Designing a minibinder against a phage CII family protein

A lysine, long and positively charged, stands among the mostly nonpolar side chains of one helix in this binding site. It belongs to the target, a phage regulatory CII family protein from Pseudomonas syringae group genomosp. 2, of which the sequence below may be a single domain. All structures and binding effects described here are computed; none is measured.

Target: MAEEFGCDVVARQRPAPKPLLAALAHLAAESGDVKRLIYDATLDNHISQHEKAQGEKAIQEAIDSLQVLRESLRAA

Starting binder: SSSESEEEIREKFEKRNRELVSVFRELAEKISGLDPELAKKLEKLAEGIEKEVIGPVSALADRDSDVIGLLAKVLKEIDKLEEAVKKLS

Here is the predicted structure of the unmutated complex.
């Protein structure tokens, strides 16, 4: 009875696993976006506030995708 | 039956991800003087790919041939991205 409270794991700390293809494809896509955004931001030796916000969001989404992949590998 | 063996696909996956890690570390170094916090996050991503993706995915592929097919699909996505960047240059 009391053990049922421990089954509701909040995904913010450990995201739910995904099918491995989906996790790998998503990481690849997010990594490509990071590469493109950061490279473009370095071209004029200056990072605008908009580019900084875009870069931070892209990197965080890629890091989140990596955490999903890590959990998906554990579940496999 | 395919044009690439399972071992070749696994090695290509490892190589492409090591190259990506190298690119991310280069970019982190370039932006470190402009935005050190952004550079730190990019280095964290590079380290995660290096330590938590390359080895563990390769070990899984050794035990499950279905994973090889998934790696081949991921490599095609990486190739599409590289081709699109090349056309912009």
């Amino acid at each position: 009875m009391a053990e049922e409270f421990g089954c509701d794991v909040v995904a913010r700390q450990r995201p739910a696993p995904k099918p491995l293809l989906a996790a790998l494809a998503h990481l690849a896509a997010e990594s490509g976006d990071v590469k493109r955004l950061i490279y473009d931001a370095t071209l004029d030796n200056h990072i605008s506030q908009h580019e900084k916000a875009q870069g931070e969001k892209a990197i965080q989404e890629a890091i989140d995708s990596l955490q999903v992949l890590r959990e998906s590998l554990r579940a496999a | 039956s395919s044009s690439e063996s399972e071992e070749e696909i696994r090695e290509k996956f490892e190589k492409r991800n090591r190259e990506l890690v190298s690119v991310f570390r280069e970019l982190a170094e370039k932006i470190s003087g402009l935005d050190p916090e952004l550079a730190k996050k990019l280095e964290k991503l590079a380290e995660g790919i290096e330590k938590e993706v390359i080895g563990p995915v390769s070990a899984l592929a050794d035990r499950d041939s279905d994973v090889i097919g998934l790696l081949a699909k991921v490599l095609k996505e990486i190739d599409k991205l590289e081709e699109a960047v090349k056309k912009l240059s």

The binder has 89 residues in three helices. Its first helix lies against the target from that lysine, Lys35, to the loop bearing Ile47. Its second runs along target Ile59 to Ala76, and its third covers target Leu20 to Ala28. Every substitution is made in the binder, and each trial modifies the reference, meaning the best design so far.

Trial 1. Judged against the reference, the Leu27Glu, Leu38Ile and Leu60Lys variant has a looser predicted hold on the target. Glu27 keeps target Ile38 but loses Tyr39, while Lys60 adds target Leu73 to its contact with Ala76. The new isoleucine gives up target Ile38, Gly55 and Ile59 and lies against Lys52 and Glu56. Binder Ile31 and Leu34 also leave target Ile47. Lost nonpolar packing is a likely cause, though no single substitution can be blamed.

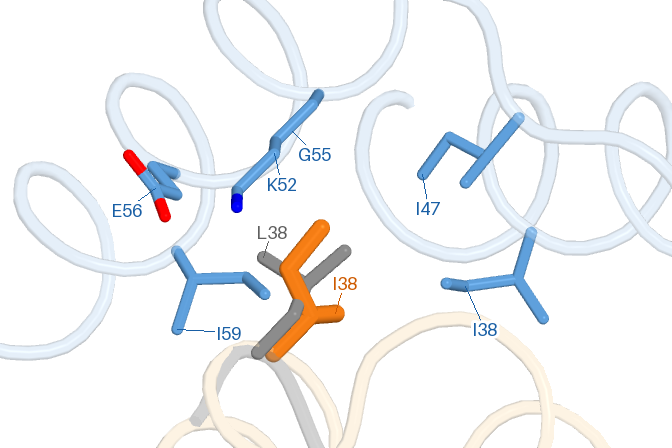
Leu38Ile near target Ile38, Lys52, Glu56 and Ile59, with the old side chain gray, the new one orange and target residues blue. Only one of the repeated predictions is pictured each time, with dashes for its possible hydrogen bonds; the description keeps to bonds found in a majority of the models.

Trial 2. What Val23Glu does, basically, is boost predicted binding by a large margin. Valine, on the first helix, only rests against target Lys35, whereas glutamate forms a salt bridge with it. A close approach between the like charges of binder Asp35 and target Glu56 also disappears. Giving the lysine an oppositely charged partner probably accounts for much of the gain. This variant becomes the reference.

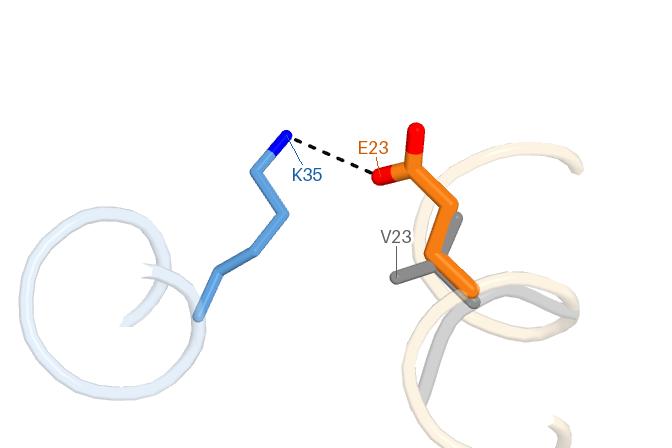
Val23Glu beside target Lys35.

Trial 3. The model output for Glu37Asp, Arg63Pro and Leu71Glu is impaired binding. The original residues only graze target Lys52, Ala76 and Leu24, respectively, and their replacements make no lasting contact. Binder Val57, Leu60 and Val67 also lose target Leu73, Ala76 and Leu20. Proline lacks the backbone hydrogen a helix needs, so it may distort the end of the second helix, but its effect is not isolated.

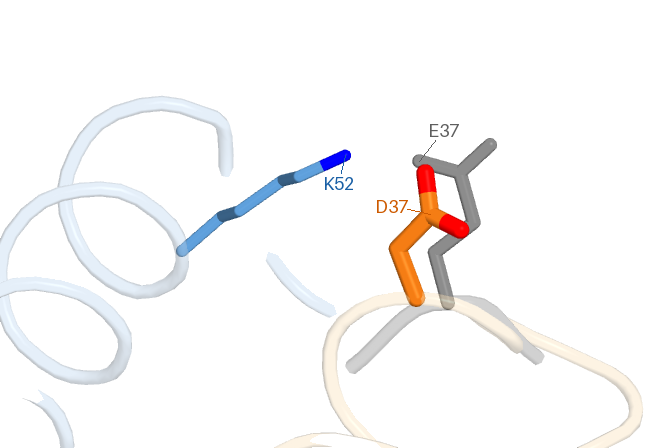
Glu37Asp beside target Lys52.

Trial 4. For the binder carrying Leu27Arg, Leu38Trp and Ile78Thr, predicted association is strongly disfavored relative to the reference. Arg27 trades target Lys35 and Tyr39 for a hydrogen bond to Thr42. Trp38 reaches target Ala41, Ile47 and Ile59 but leaves Ile38 and Glu56, and Thr78 nearly loses target Ala28. Even a new salt bridge from binder Glu82 to target Lys35 does not compensate, which suggests that added polar contacts cannot readily replace well-fitted nonpolar ones.

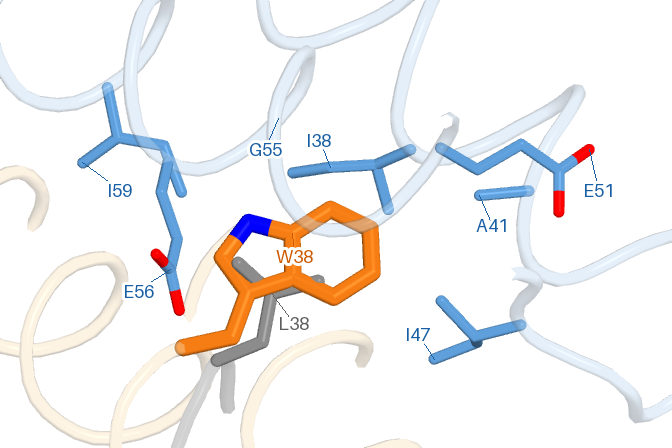
Leu38Trp among target Ile38, Ala41, Ile47, Gly55 and Ile59.

Trial 5. Against the reference, the Val74Ile variant's modelled grip is neither firmer nor looser. Valine, on the third helix, sits against target Leu24. Isoleucine keeps that contact and adds Ala25, while binder Leu45 gains target Leu66. There seems to be room for another carbon here but little reward for it, and Val74 stays.

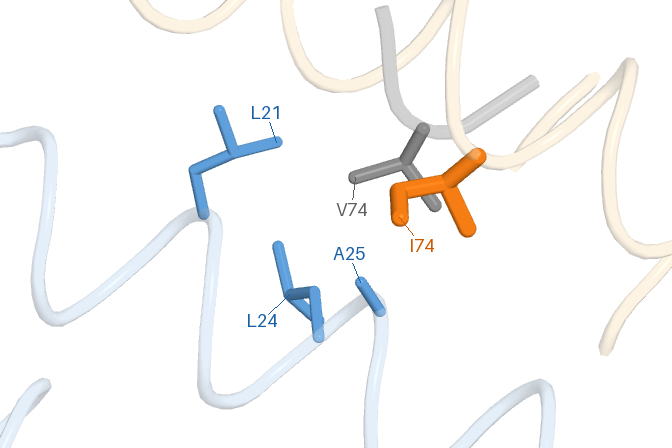
Val74Ile beside target Leu21, Leu24 and Ala25.

Trial 6. The predicted effect of Ile78Leu is to reduce binding. Both side chains lie against target Ala28, so the contacts do not explain the loss. Isoleucine branches closer to the backbone than leucine, and that shape may suit the flat surface an alanine offers.

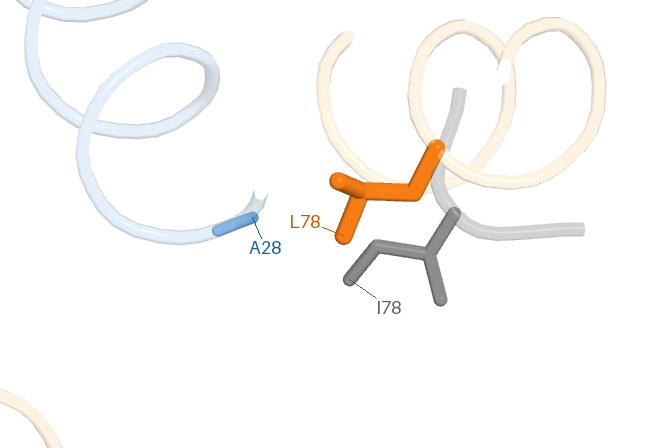
Ile78Leu beside target Ala28.

Trial 7. For Phe24Ile with Leu27Ile, the model gives severely impaired binding. In the reference, Phe24 covers target Ser31, Val34 and Lys35, and Leu27 covers target Lys35, Ile38 and Tyr39. The variant cannot be placed reliably on the target, so its contacts are unknown. Both replacements are hydrophobic, which suggests that shape also matters at one or both positions.

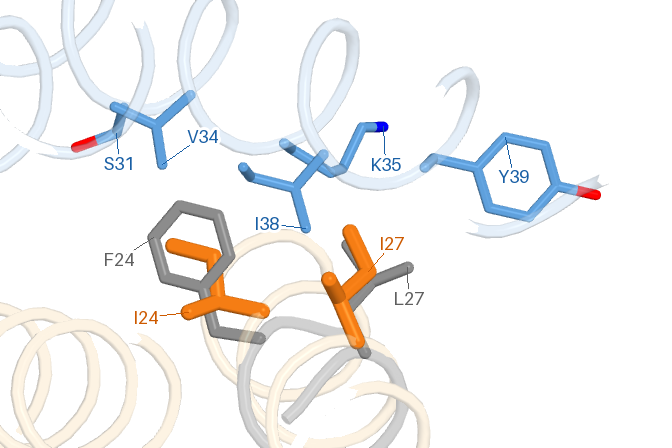
Phe24Ile and Leu27Ile with target Ser31, Val34, Lys35, Ile38 and Tyr39.

Trial 8. With Leu70Phe, computed association is less favorable than for the reference. Leucine, early in the third helix, rests on target Leu20. Phenylalanine leaves it for Pro17 and Leu21. The rigid ring may be too bulky to settle where the leucine sits.

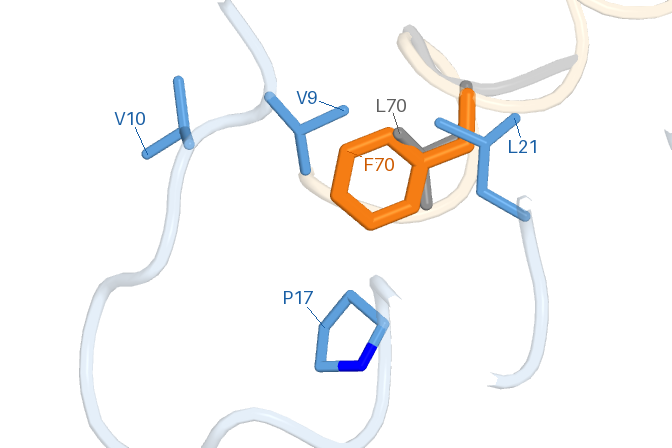
Leu70Phe near target Val9, Val10, Pro17 and Leu21, with the old binder superimposed on the new pose.

Trial 9. Compared with the reference, the Leu70Val and Lys73Glu variant has a firmer predicted hold. Position 70 shifts from target Leu20 to Leu21, while Glu73 only brushes the Leu21 that lysine lay against. Binder Glu23 now also packs along target Lys35. Phenylalanine reaches Leu21 too, so that contact alone cannot explain the gain. The compact valine or the charge reversal may be responsible, and both enter the reference.

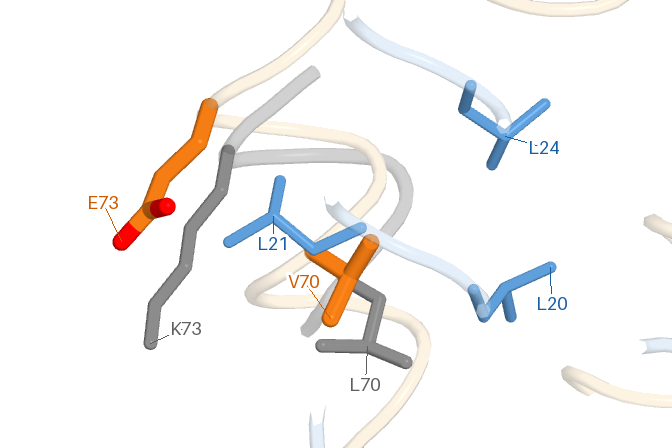
Leu70Val and Lys73Glu beside target Leu20, Leu21 and Leu24.

Trial 10. What Arg63Asn does, in the model, is reduce binding. Arginine, at the end of the second helix, just reaches target Ala76, and asparagine makes no stable contact. Farther away, binder Glu23 loses its packing on target Lys35 and binder Ile49 leaves target Leu66. The local change explains little, but asparagine, like the earlier proline, is a poorer helix former than arginine and may unsettle this helix.

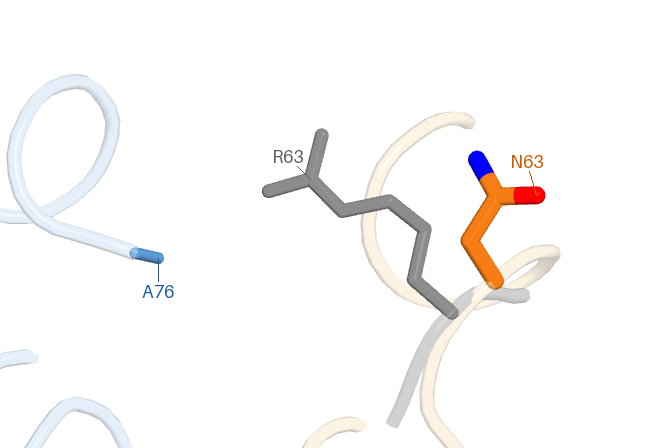
Arg63Asn beside target Ala76.

Trial 11. The model output for Leu38Gln is greatly impaired binding. Leucine, near the start of the second helix, nestles among target Ile38, Gly55, Glu56 and Ile59. Glutamine keeps Gly55 and Ile59 and hydrogen-bonds to the backbone of target Lys52, but loses Ile38 and Glu56. Binder Asp35 loses its salt bridge to Lys52, and binder Leu42 and Lys44 leave target Ile59 and Ile63. This lone substitution shows that the position matters, probably because an amide is a poor match for a largely nonpolar pocket.

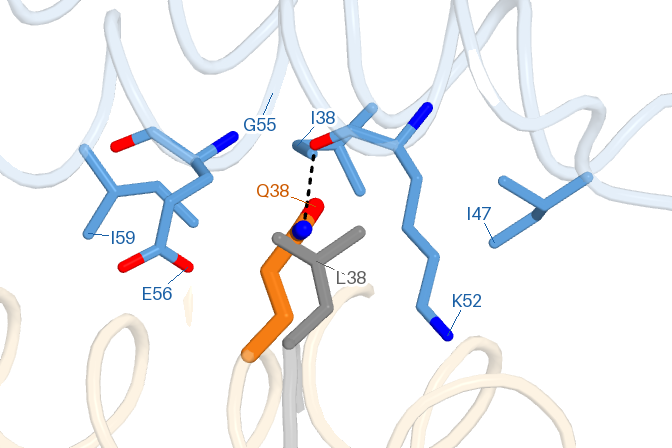
Leu38Gln among target Ile38, Lys52, Gly55, Glu56 and Ile59.

Trial 12. For the binder carrying Leu38Trp and Leu81Ile, modelled association is heavily disfavored. Tryptophan keeps the leucine's partners and adds target Ala41, Ile47 and Lys52. Ile81 retains target Ala28 and trades Ala29 for Gly32. However, binder Lys41 and Ile49 lose target Ile59 and Leu66, and binder Asp35 again approaches target Glu56. The large ring may wedge the helices apart, though it is never tested alone. Touching more residues need not mean fitting better.

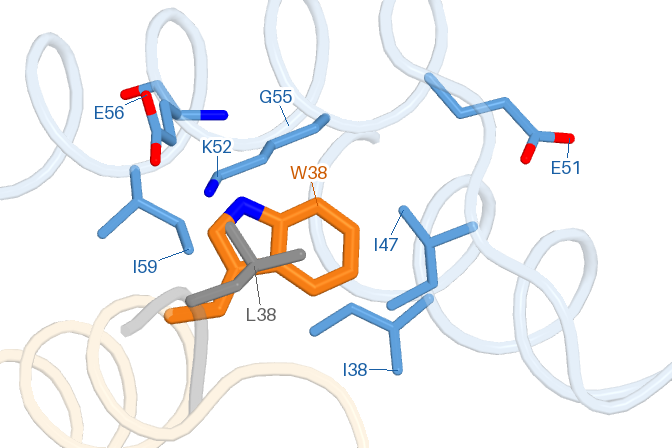
Leu38Trp among target Ile38, Ile47, Lys52, Glu56 and Ile59.

Trial 13. Judged against the reference, the Pro56Asn and Leu71Arg variant is expected to hold more loosely. Asn56 and Arg71 press against target Leu73 and Leu24, which their predecessors only skim. Meanwhile binder Val57 and Leu60 come off target Leu73 and Ala76. Polar side chains take up contact with leucines as nonpolar packing is lost, plausibly a poor exchange.

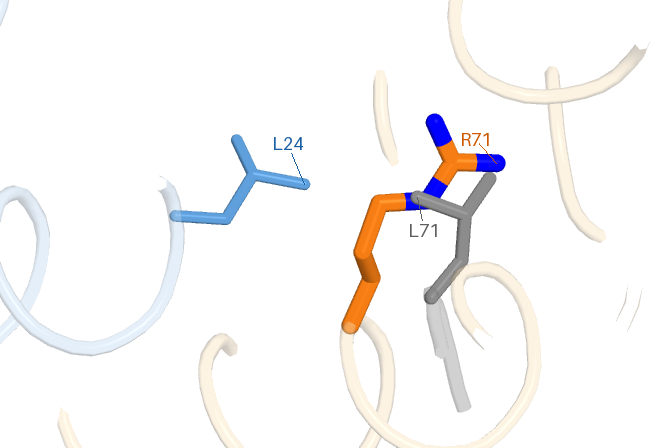
Leu71Arg beside target Leu24.

Trial 14. Together, Glu23Asp, Leu45Val and Val70Met reduce predicted binding. Aspartate preserves the salt bridge to target Lys35, and methionine touches target Leu20 as well as Leu21. Valine, midway along the second helix, keeps target Ala62 and Ile63 but no longer reaches Val34 or Ile59. Binder Leu20, Lys44 and Ile49 also lose packing. A gap left by the shorter Val45 is a reasonable suspect, though the other substitutions may contribute.

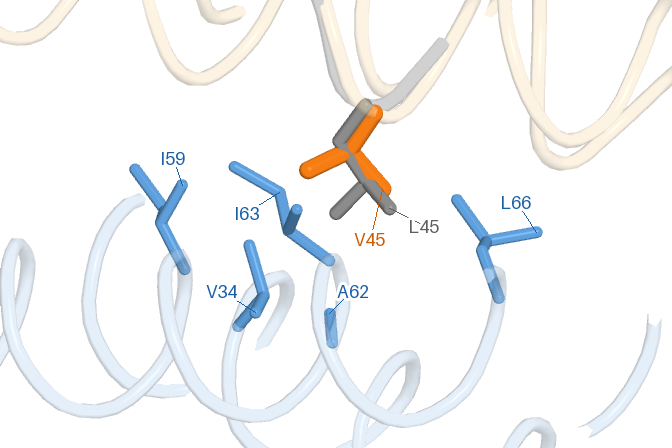
Leu45Val among target Val34, Ile59, Ala62, Ile63 and Leu66.

Trial 15. The model output for Leu38Lys with Leu81Val is sharply impaired binding. No trustworthy bound structure emerges. Lysine would bring a charge into the pocket between target Ile38 and Ile59, and valine would shorten the side chain covering target Ala28 and Ala29. Given the glutamine result, the lysine is the likelier cause.

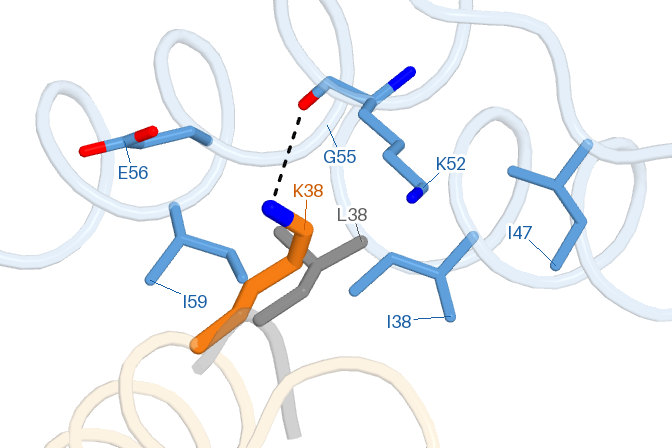
Leu38Lys with target Ile38, Lys52, Gly55, Glu56 and Ile59.

Trial 16. With Phe24Asp and Asp35Ile, predicted association falls far below that of the reference. The variant's placement is uncertain, so we reason from what is removed: the ring against target Ser31, Val34 and Lys35, and the binder loop's salt bridge to target Lys52. Either loss could matter. An acid near target Lys35 is apparently not helpful in every setting.

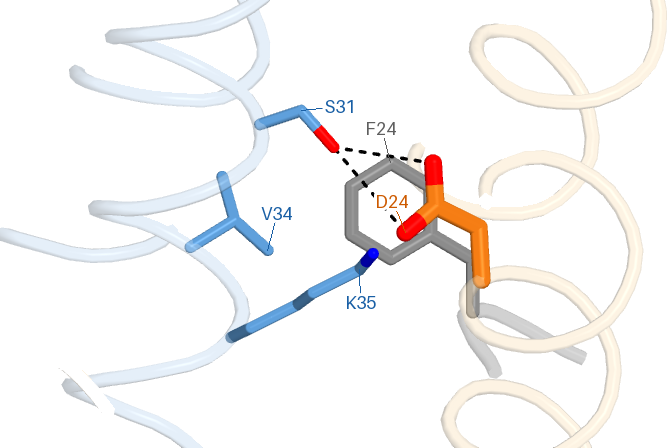
Phe24Asp with target Ser31, Val34 and Lys35.

Trial 17. Relative to the reference, the Phe24Arg, Ile31Leu and Leu34Val variant has a much looser computed hold. Again the model finds no dependable arrangement. In the reference, binder Ile31 meets target Ile38 and Ile47, and binder Leu34 meets target Asn45 and Ile47. Arginine would replace the ring with a positive charge beside target Lys35. Every variant lacking Phe24 fares badly, which suggests the ring is important, although each carries other changes.

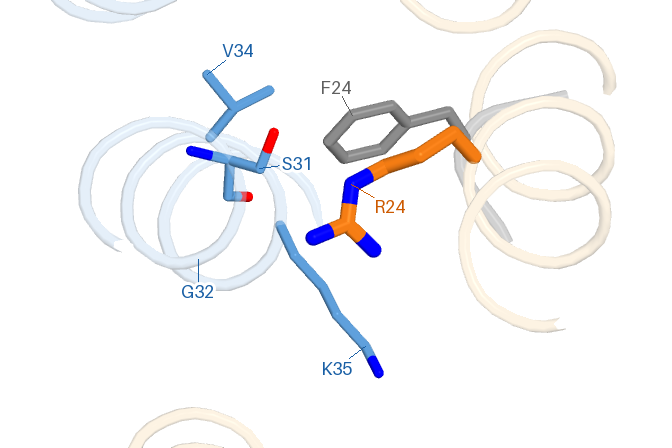
Phe24Arg with target Ser31, Gly32, Val34 and Lys35.

Trial 18. What Leu20Asn, Val53Ala and Glu77Ile do, basically, is boost predicted binding. Binder Leu20 lies against target Ser31 and Lys35, whereas asparagine hydrogen-bonds to Lys35. Ala53 trades valine's packing on target Leu69 for light contact with Leu27, Leu66 and Leu69. Ile77 grazes target Leu21 and Ala25, where glutamate has no steady partner. Another polar partner for the lysine may help, as may a smaller or less charged side chain facing the leucines. The credit cannot be divided, and all three enter the reference.

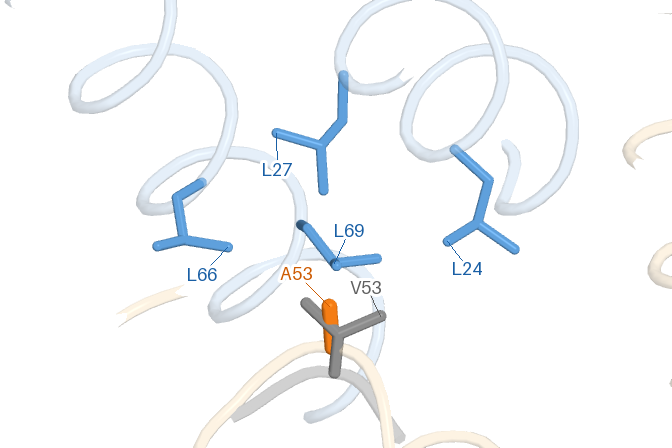
Val53Ala among target Leu24, Leu27, Leu66 and Leu69.

Trial 19. For Glu23Tyr, Val70Lys and Leu81Phe, the model gives impaired binding. Tyrosine lies along target Lys35 but cannot form the salt bridge. Lys70 keeps valine's contacts with target Leu20 and Leu21 while bringing a charge to them, and Phe81 adds target Gly32 to Ala28 and Ala29. Binder Leu27 leaves target Lys35, while binder Ile77 and Val85 gain some packing. Given trial 2, the missing salt bridge probably contributes.

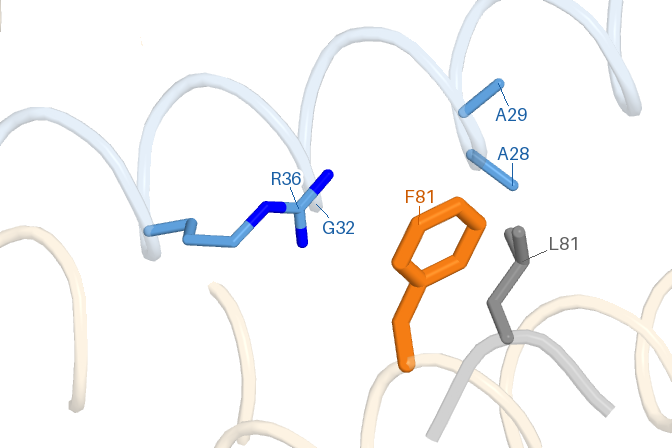
Leu81Phe near target Ala28, Ala29, Gly32 and Arg36, with the old binder superimposed on the new pose.

The best design overall comes from trial 18 and carries Leu20Asn, Val23Glu, Val53Ala, Leu70Val, Lys73Glu and Glu77Ile. It is predicted to bind far better than the starting binder, and its interface is modelled with confidence.

Final binder: SSSESEEEIREKFEKRNRENVSEFRELAEKISGLDPELAKKLEKLAEGIEKEAIGPVSALADRDSDVIGVLAEVLKIIDKLEEAVKKLS

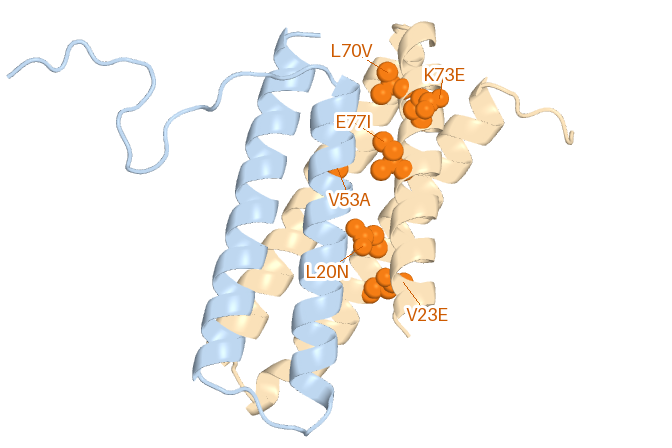
The whole final complex, with the target pale blue, the binder pale orange and side chains that differ from the start as orange spheres.

The predictions favor a closely fitted nonpolar core with polar partners for the target's charges. Target Lys35 is best served by an acid at binder position 23, the clearest single gain, perhaps assisted by Asn20. Binder Asp35 and Glu37 pair with target Lys52, and binder Lys41 with target Glu56. In the core, the clearest preference is for leucine at binder position 38, facing target Ile38 and Gly55. Combined substitutions also support keeping binder Phe24 against target Val34, Leu27 against Ile38, and Leu45 against Ile59 and Ile63. On the third helix, the predictions favor a compact side chain at 70, valine or isoleucine at 74, and isoleucine at 78.

They disfavor polar, charged or oversized residues at binder position 38, loss of the ring at 24, a ring at 70, and poor helix formers at 63. Above all, they disfavor gaining a local contact at the expense of the packing around it.